A serine at the start of a helix is the landmark of this site, on an acyl carrier protein from Actinomycetes. The binder is a nanobody of 119 residues, numbered sequentially along its chain rather than by an antibody scheme.

Target sequence: MTQMNDNAPATRTLREEELTARVKDTVIAVLELDISREQLTEDTSLYSSFLGMDSMTLLHLLVTLEQEFGIEIDDEDVMNAEMKKVGSLIDLVGRLVVRDGAR

Starting nanobody: QVKLQESGGGLVQPGESLTLSCAVSVRINSKSLLGWYRQAPGKQREMVASILVAVATKYLDSVKGRFTVSRDNTKNTVKLQMNSLKPEDTAIYYCNANLYLGGERYEYWGQGTQVTVSS

Modelled complex:
């Protein structure tokens, strides 16, 4: 009988893809963007004119991310993350999910 | 009930500086959008500066480089440093907060503090 391969690298990749997709979908929904998840690349600036991010929308995004992932985002987390790109936001959420024992 | 109390207004000469302070009666955090608005006689109230978390700031174009908004979570205050003041900065300055309380967003205003820059 063939043993199952260790899927650790593929499993981590699948988990990373799922988290990435969930963060992107949240951004698209909060900002009401008419694009697909694939069109929102990780290199996209959070403050580009394409996204139309303003202070109220950023507030809504942070609160929605907390609700979606069961995490707490405080001032220190945001300052340390240097939130400039979509990828930076994904990285922040990923770290907080681990820290807070969330999913 | 949430209360916002401004201080630091006054009469100054052109080119001088003032620091406005706003005390917020509840804890402010990363989900507190805080800001300063001003209203001159006969004009619409306009946003001067806002701050969300420690680093996400916005400014009215005419005050950029002269005004700085900041917050001190340990003292539950938001401040507006106003440098190089001009007569056109004369207005009543209002503190504004958008806070999430119990899952709902509420907007609060202070009563305002007068800033007068001599012409």
């Amino acid at each position: 009988m063939t043993q199952m391969n260790d899927n650790a690298p593929a499993t981590r990749t699948l988990r990373e893809e799922e988290l990435t997709a969930r963060v992107k979908d949240t951004v698209i929904a909060v900002l009401e963007l008419d694009i697909s998840r694939e069109q929102l690349t990780e290199d996209t600036s959070l403050y580009s004119s394409f996204l139309g991010m303003d202070s109220m929308t950023l507030l809504h995004l942070l609160v929605t991310l907390e609700q979606e992932f069961g995490i707490e985002i405080d001032d220190e987390d945001v300052m340390n993350a240097e939130m400039k790109k979509v990828g930076s936001l994904i990285d922040l959420v990923g770290r907080l999910v681990v820290r807070d024992g969330a999913r | 009930q949430v209360k916002l109390q401004e201080s630091g207004g006054g009469l100054v000469q052109p080119g001088e500086s003032l620091t406005l302070s706003c005390a917020v009666s509840v804890r402010i955090n990363s989900k507190s959008l805080l800001g300063w608005y001003r209203q001159a006689p006969g004009k619409q109230r306009e946003m001067v500066a806002s701050i969300l978390v420690a680093v996400a700031t916005k400014y009215l174009d005419s005050v950029k480089g002269r005004f700085t908004v900041s917050r001190d979570n340990t003292k539950n205050t938001v401040k507006l440093q106003m440098n190089s003041l001009k007569p056109e900065d004369t207005a009543i300055y209002y503190c504004n907060a958008n806070l999430y309380l119990g899952g709902e967003r509420y907007e609060y205003w202070g009563q305002g503090t007068q800033v007068t820059v001599s012409s």

All structures and binding effects here come from computation, and none has been tested by experiment. Each mutant is compared with its parent, the best design up to that point.

## Mutant 1

Does L52M, in CDR2, damage binding to the target?

Prediction: It does; binding suffers. The parent's Leu52 rests against target Leu58 and Leu59, while the mutant has no reliable docked structure. Methionine is also hydrophobic, so the branched shape of leucine probably matters. Leu52 stays.

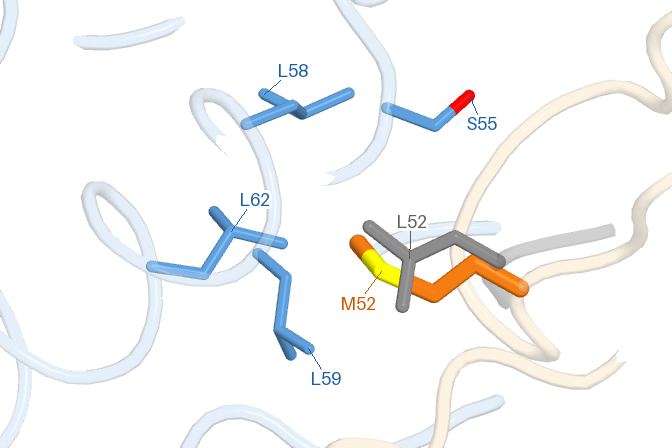
L52M beside target Ser55, Leu58, Leu59 and Leu62, with the old side chain gray, the new one orange and target residues blue. Here and below, any dashes link polar atoms that lie close in one sampled model; the text goes by what most predictions agree on, which may be fewer bonds.

## Mutant 2

Is the mutant with S50N in CDR2 and N98H in CDR3 a stronger binder?

Prediction: No, it binds about as well. Binder Asn50 hydrogen-bonds to target Ser55 as serine did, and binder His98 takes over asparagine's contact with target Met56. The new polar side chains appear to do the same jobs, and neither is kept.

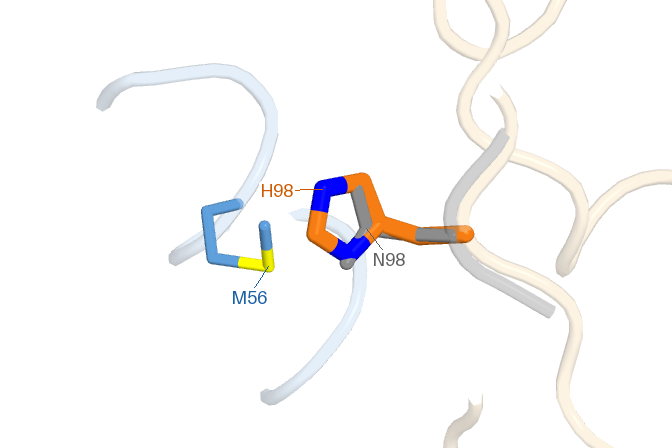
N98H beside target Met56.

## Mutant 3

Is K31S, in CDR1, expected to increase affinity?

Prediction: No; a large decrease is expected. The parent's Lys31 lies along target Leu59 and Val63, forms a salt bridge with target Glu66 and hydrogen-bonds to the backbone of target Ile73. Serine has neither the reach nor the charge, which likely explains why its complex cannot be modelled with confidence. Lys31 stays.

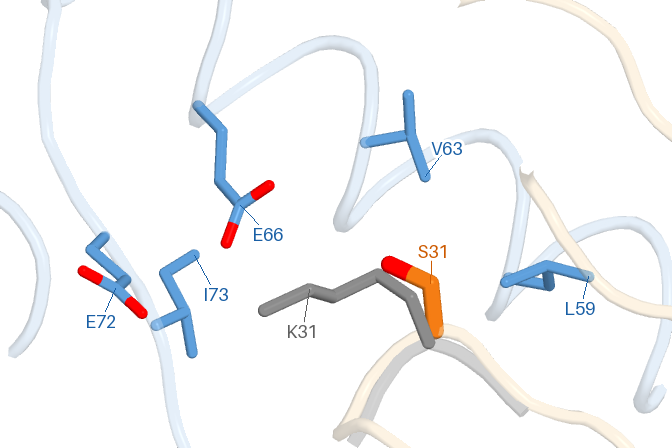
K31S overlaid on the parent's pose, with target Leu59, Val63, Glu66, Glu72 and Ile73.

## Mutant 4

How would you characterise the effect of N98G, in CDR3?

Prediction: Very unfavourable; binding suffers greatly. The parent's Asn98 touches target Met56, and with glycine the binding mode is uncertain. Since histidine was tolerated in mutant 2, the position seems to need a side chain, either to meet the methionine or to steady the loop. Asn98 stays.

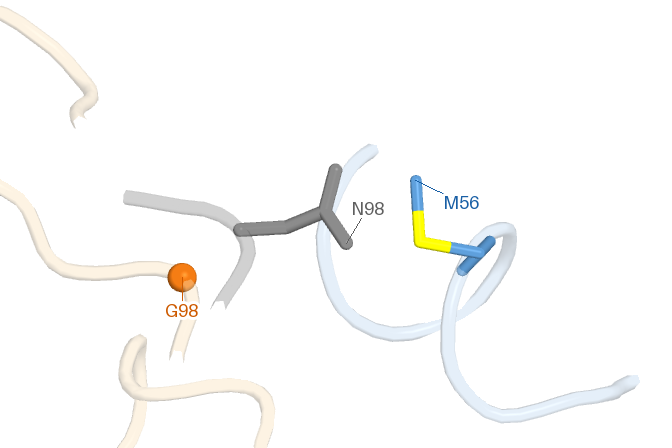
N98G beside target Met56.

## Mutant 5

Would L33H, in CDR1, help or hurt the interaction?

Prediction: Hurt, and badly. The parent's Leu33 sits against target Ser55 and Met56, whereas the histidine mutant finds no convincing placement. A flat, polar ring may be a poor match for a space that suits leucine. The substitution is dropped.

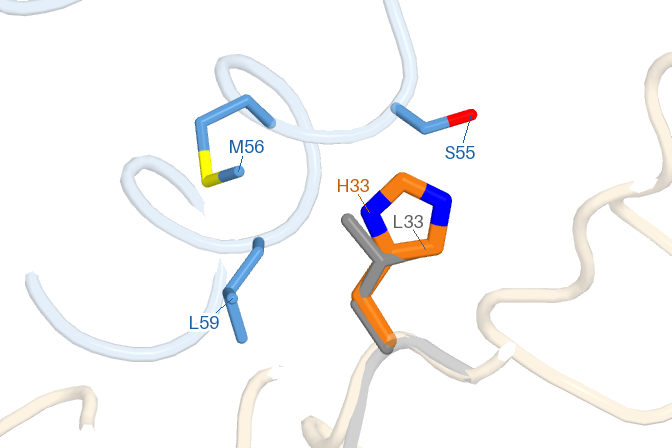
L33H overlaid on the parent's pose, with target Ser55, Met56 and Leu59.

## Mutant 6

Does A56I, in CDR2, harm binding?

Prediction: It doesn't; binding improves. Binder Ala56 only grazes target Leu58, but isoleucine packs against it, and binder Val53 gains contact with target Asp75. The larger hydrocarbon side chain probably covers hydrophobic surface that alanine left open. This mutant becomes the parent.

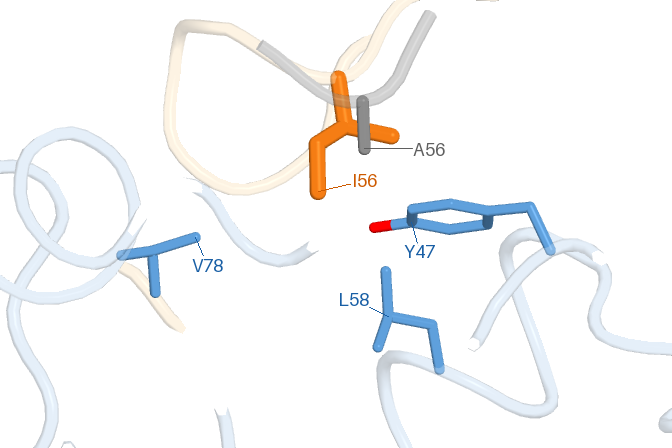
A56I with target Tyr47, Leu58 and Val78.

## Mutant 7

Do L33Y in CDR1 and R105Y in CDR3 together make a stronger binder?

Prediction: No, a much weaker one. The parent's Leu33 and Arg105 both touch target Met56, and the mutant yields no trustworthy complex. Aromatic rings often pair well with methionine, but these may crowd it. Either substitution could be responsible, and both are discarded.

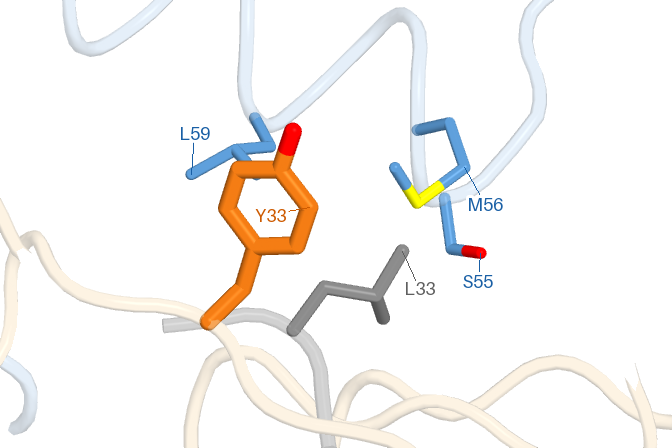
L33Y with target Ser55, Met56 and Leu59.

## Mutant 8

Should affinity rise with V55D in CDR2 and G103A in CDR3?

Prediction: No; a steep fall is expected. The parent's Val55 meets target Met79, and its Gly103 just brushes target Gln67. The mutant's placement is unresolved. Aspartate may put a charge against a nonpolar patch, or alanine may disturb the loop, and this pair cannot distinguish the two. Neither is kept.

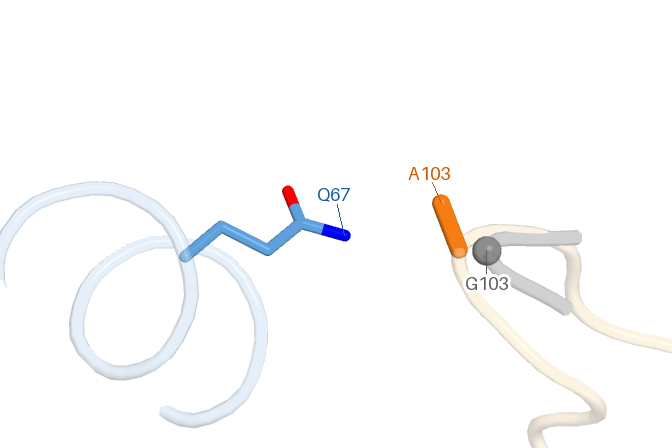
G103A overlaid on the parent's pose, beside target Gln67.

## Mutant 9

What effect does A54Y, in CDR2, have on binding?

Prediction: A strongly unfavourable one. The parent's Ala54 lies against target Asp75, and the tyrosine mutant does not dock convincingly. There is probably too little room for a large aromatic side chain. Ala54 remains in the parent.

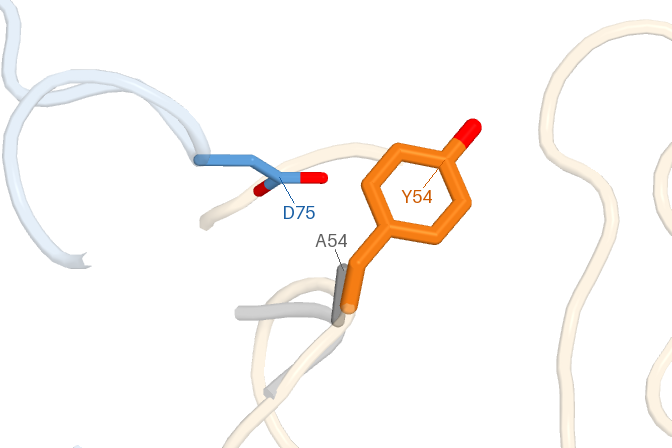
A54Y beside target Asp75.

## Mutant 10

Would the interaction be helped or hurt by L33I, in CDR1?

Prediction: Hurt. Isoleucine matches leucine in size and hydrophobicity, yet the parent's fit against target Ser55 and Met56 gives way to an uncertain pose. The loss is milder than with histidine, but it suggests that even the position of the branch matters. Leu33 stays.

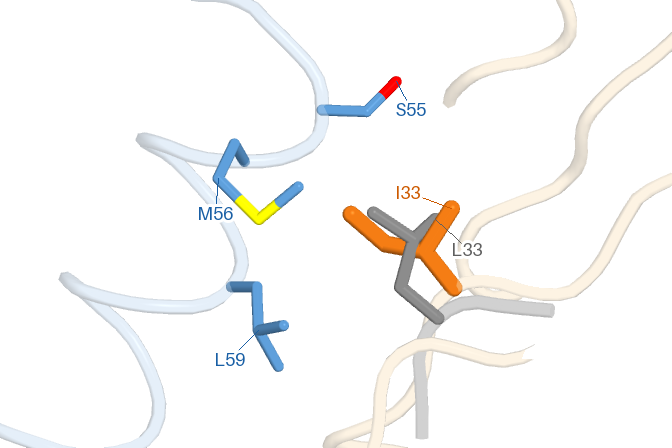
L33I with target Ser55, Met56 and Leu59.

## Mutant 11

Is binding damaged by L33R in CDR1 combined with V53I in CDR2?

Prediction: It is; binding suffers severely. The parent's Leu33 meets target Ser55 and Met56, and its Val53 meets target Asp75 and Val78. No dependable structure emerges for the mutant. Earlier results at position 33 make the long, charged arginine a suspect, though isoleucine may contribute. Both are dropped.

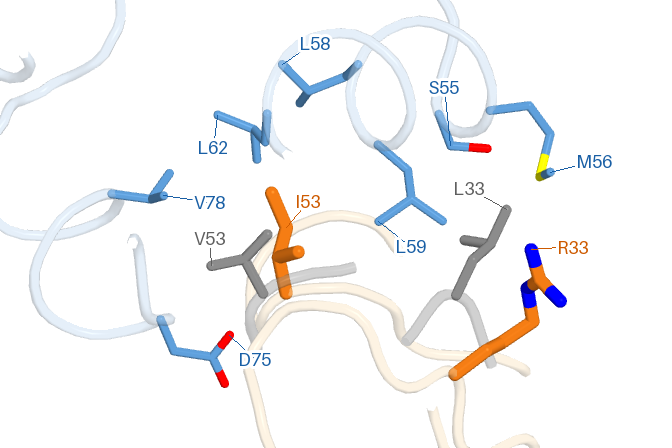
V53I and L33R with target Ser55, Met56, Leu58, Leu59, Leu62, Asp75 and Val78.

## Mutant 12

Is the CDR1 mutant L33W a stronger binder?

Prediction: No, it is far weaker. Tryptophan offers more nonpolar surface than leucine, but gives no credible arrangement against target Ser55 and Met56. Together with the other replacements, this points to a tight shape requirement at binder position 33. Leucine is retained.

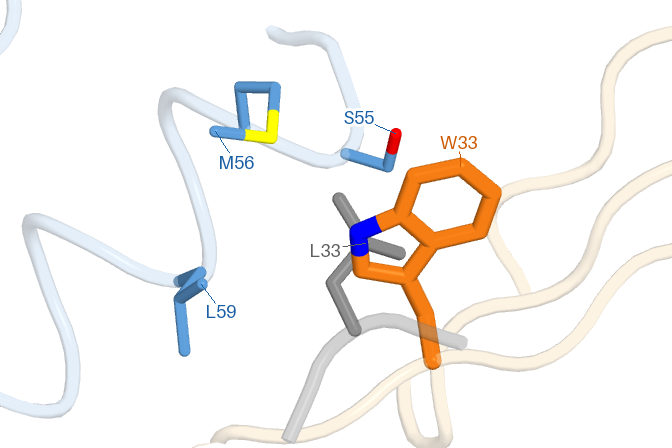
L33W with target Ser55, Met56 and Leu59.

## Mutant 13

Is an increase in affinity expected from V55L, in CDR2?

Prediction: No; a decrease is expected. Leucine keeps valine's contact with target Met79, but the binder's framework Asn73 loses its hydrogen bond to target Asp75. The longer side chain may shift the nanobody without adding useful packing. Val55 stays.

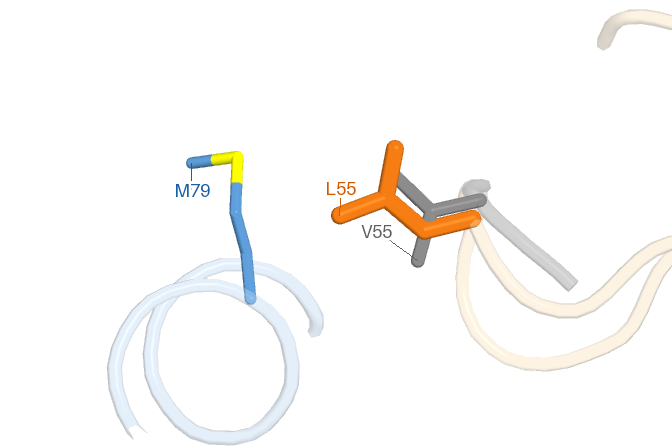
V55L beside target Met79.

## Mutant 14

How would you describe the combined effect of V53G and A54P, in CDR2?

Prediction: Favourable; binding improves. Binder Gly53 gives up valine's contacts with target Asp75 and Val78. Binder Pro54, however, covers target Asp75, Val78 and Met79, where alanine met only the aspartate. Binder Ile56 also gains target Val78, and binder Lys31 picks up target Leu59.

Glycine's freedom may let the loop seat the compact proline ring against this helix. Neither substitution is tested alone, so the credit belongs to the pair, and both enter the parent.

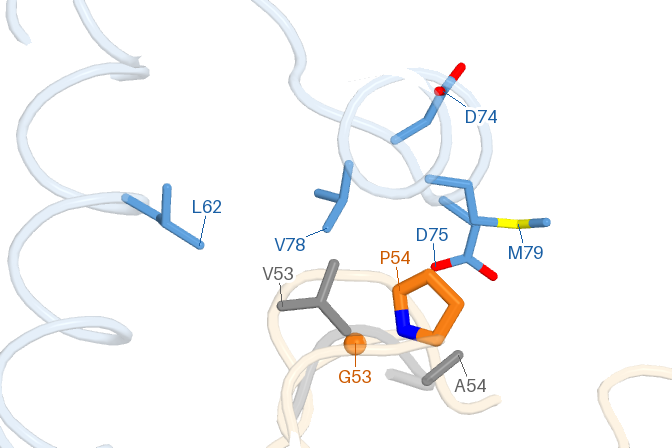
A54P and V53G with target Leu62, Asp74, Asp75, Val78 and Met79.

## Mutant 15

Would L52Y with K58W, both in CDR2, help or hurt?

Prediction: Hurt. Binder Tyr52 keeps target Leu59 but trades target Leu58 for Leu62. Binder Trp58 packs against target Asp54, Ser55 and Leu58, where lysine only skimmed target Met53 and Ser55.

Meanwhile, binder Ser30 loses its backbone hydrogen bond to target Asp75, and binder Lys31 leaves target Leu59 and Val63. The added bulk seems to gain CDR2 contact at the expense of CDR1. Neither substitution is kept.

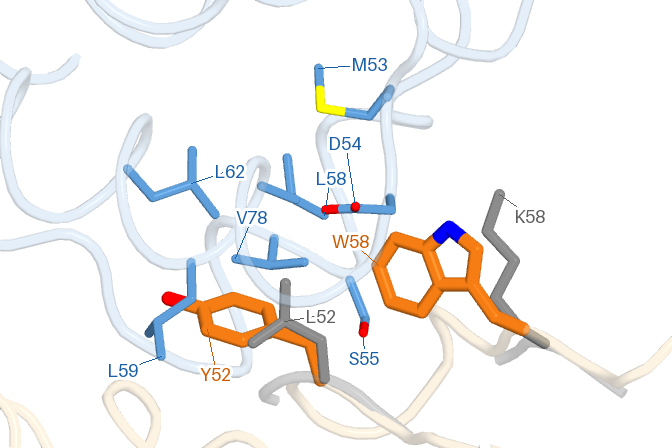
L52Y and K58W with target Met53, Asp54, Ser55, Leu58, Leu59, Leu62 and Val78.

## Mutant 16

Does S30A, in CDR1, impair binding?

Prediction: It doesn't; binding improves greatly. Alanine keeps serine's contact with target Asp74 and its backbone hydrogen bond to target Asp75. The hydrogen bond to the backbone of target Ile73 disappears, as does the contact between binder Lys31 and target Leu59.

These contacts do not explain the gain. Possibly the serine hydroxyl costs more to strip of water than its bond repays. Ala30 is carried forward.

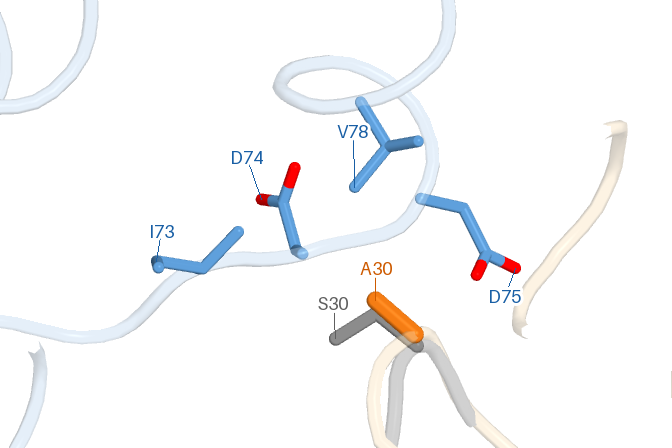
S30A with target Ile73, Asp74, Asp75 and Val78.

## Mutant 17

Does A30P, in CDR1, give a stronger binder?

Prediction: No, a far weaker one. Proline touches target Ile73, Asp74 and Asp75, but it has no backbone NH, and the hydrogen bond to that last aspartate is gone. Binder Lys31 also loses its bond to the backbone of target Ile73. The extra packing apparently cannot replace these bonds, so Ala30 stays.

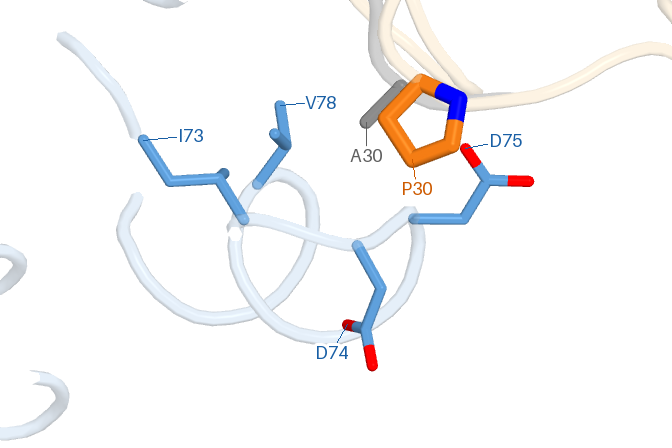
A30P with target Ile73, Asp74, Asp75 and Val78.

## Mutant 18

Is I56F, in CDR2, expected to raise affinity?

Prediction: No; little change is expected. The parent's Ile56 contacts target Leu58, Val78 and Met83. Phenylalanine keeps the leucine and exchanges the others for target Tyr47, while binder Val55 loses target Met79. Gains and losses seem to balance, and Ile56 is retained.

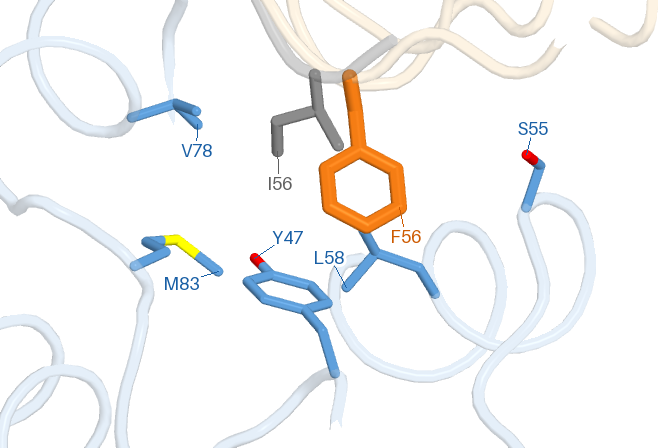
I56F with target Tyr47, Ser55, Leu58, Val78 and Met83.

## Mutant 19

How does Y100D, in CDR3, affect binding?

Prediction: Very unfavourably. The parent's Tyr100 lies against target Leu59 and Val63, whereas aspartate makes no lasting contact with the target. A short, charged side chain is presumably unable to cover this hydrophobic face. Tyr100 stays.

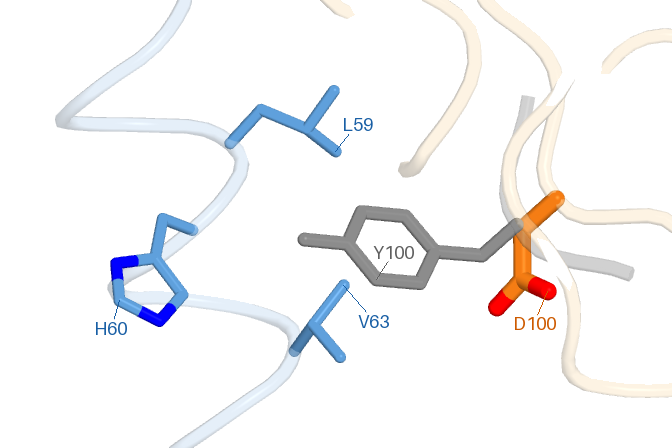
Y100D with target Leu59, His60 and Val63.

## What the target wants

The best design is mutant 16, carrying S30A, V53G, A54P and A56I. Its interface is modelled with confidence, and it is predicted to bind far better than the starting nanobody.

Final nanobody: QVKLQESGGGLVQPGESLTLSCAVSVRINAKSLLGWYRQAPGKQREMVASILGPVITKYLDSVKGRFTVSRDNTKNTVKLQMNSLKPEDTAIYYCNANLYLGGERYEYWGQGTQVTVSS

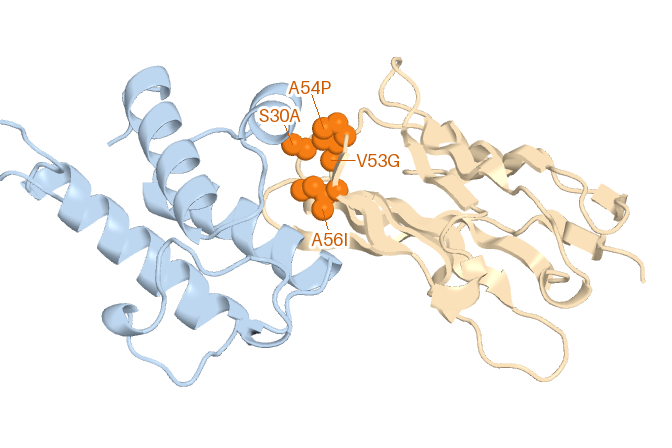
The whole final complex, with the target pale blue, the binder pale orange and the side chains that differ from the start as orange spheres.

The predictions favor closely fitted nonpolar side chains along the helix that starts at target Ser55. Binder Leu33 meets target Ser55 and Met56, binder Leu52 meets target Leu58 and Leu59, and binder Tyr100 covers target Leu59 and Val63. Binder Asn98 and Arg105 also flank target Met56.

Around target Val78 and Met79, they favor a CDR2 with Gly53 paired with Pro54, a compact Val55, and a sizeable hydrophobic residue at 56, either isoleucine or phenylalanine.

Beside the target's acidic residues, they favor binder Lys31, which reaches target Glu66 and the Ile73 backbone, and a small Ala30 whose backbone is free to bond to target Asp75. In the final model, the binder's framework Arg71 and Lys75 also form salt bridges with that aspartate.

In the binder, the predictions argue against replacing either leucine, shortening Lys31, or placing proline at 30, tyrosine at 54, leucine at 55, glycine at 98 or aspartate at 100. Added bulk is favored where it appears to fill open hydrophobic space, and disfavored where it disturbs the hydrogen bonds that hold CDR1 in place.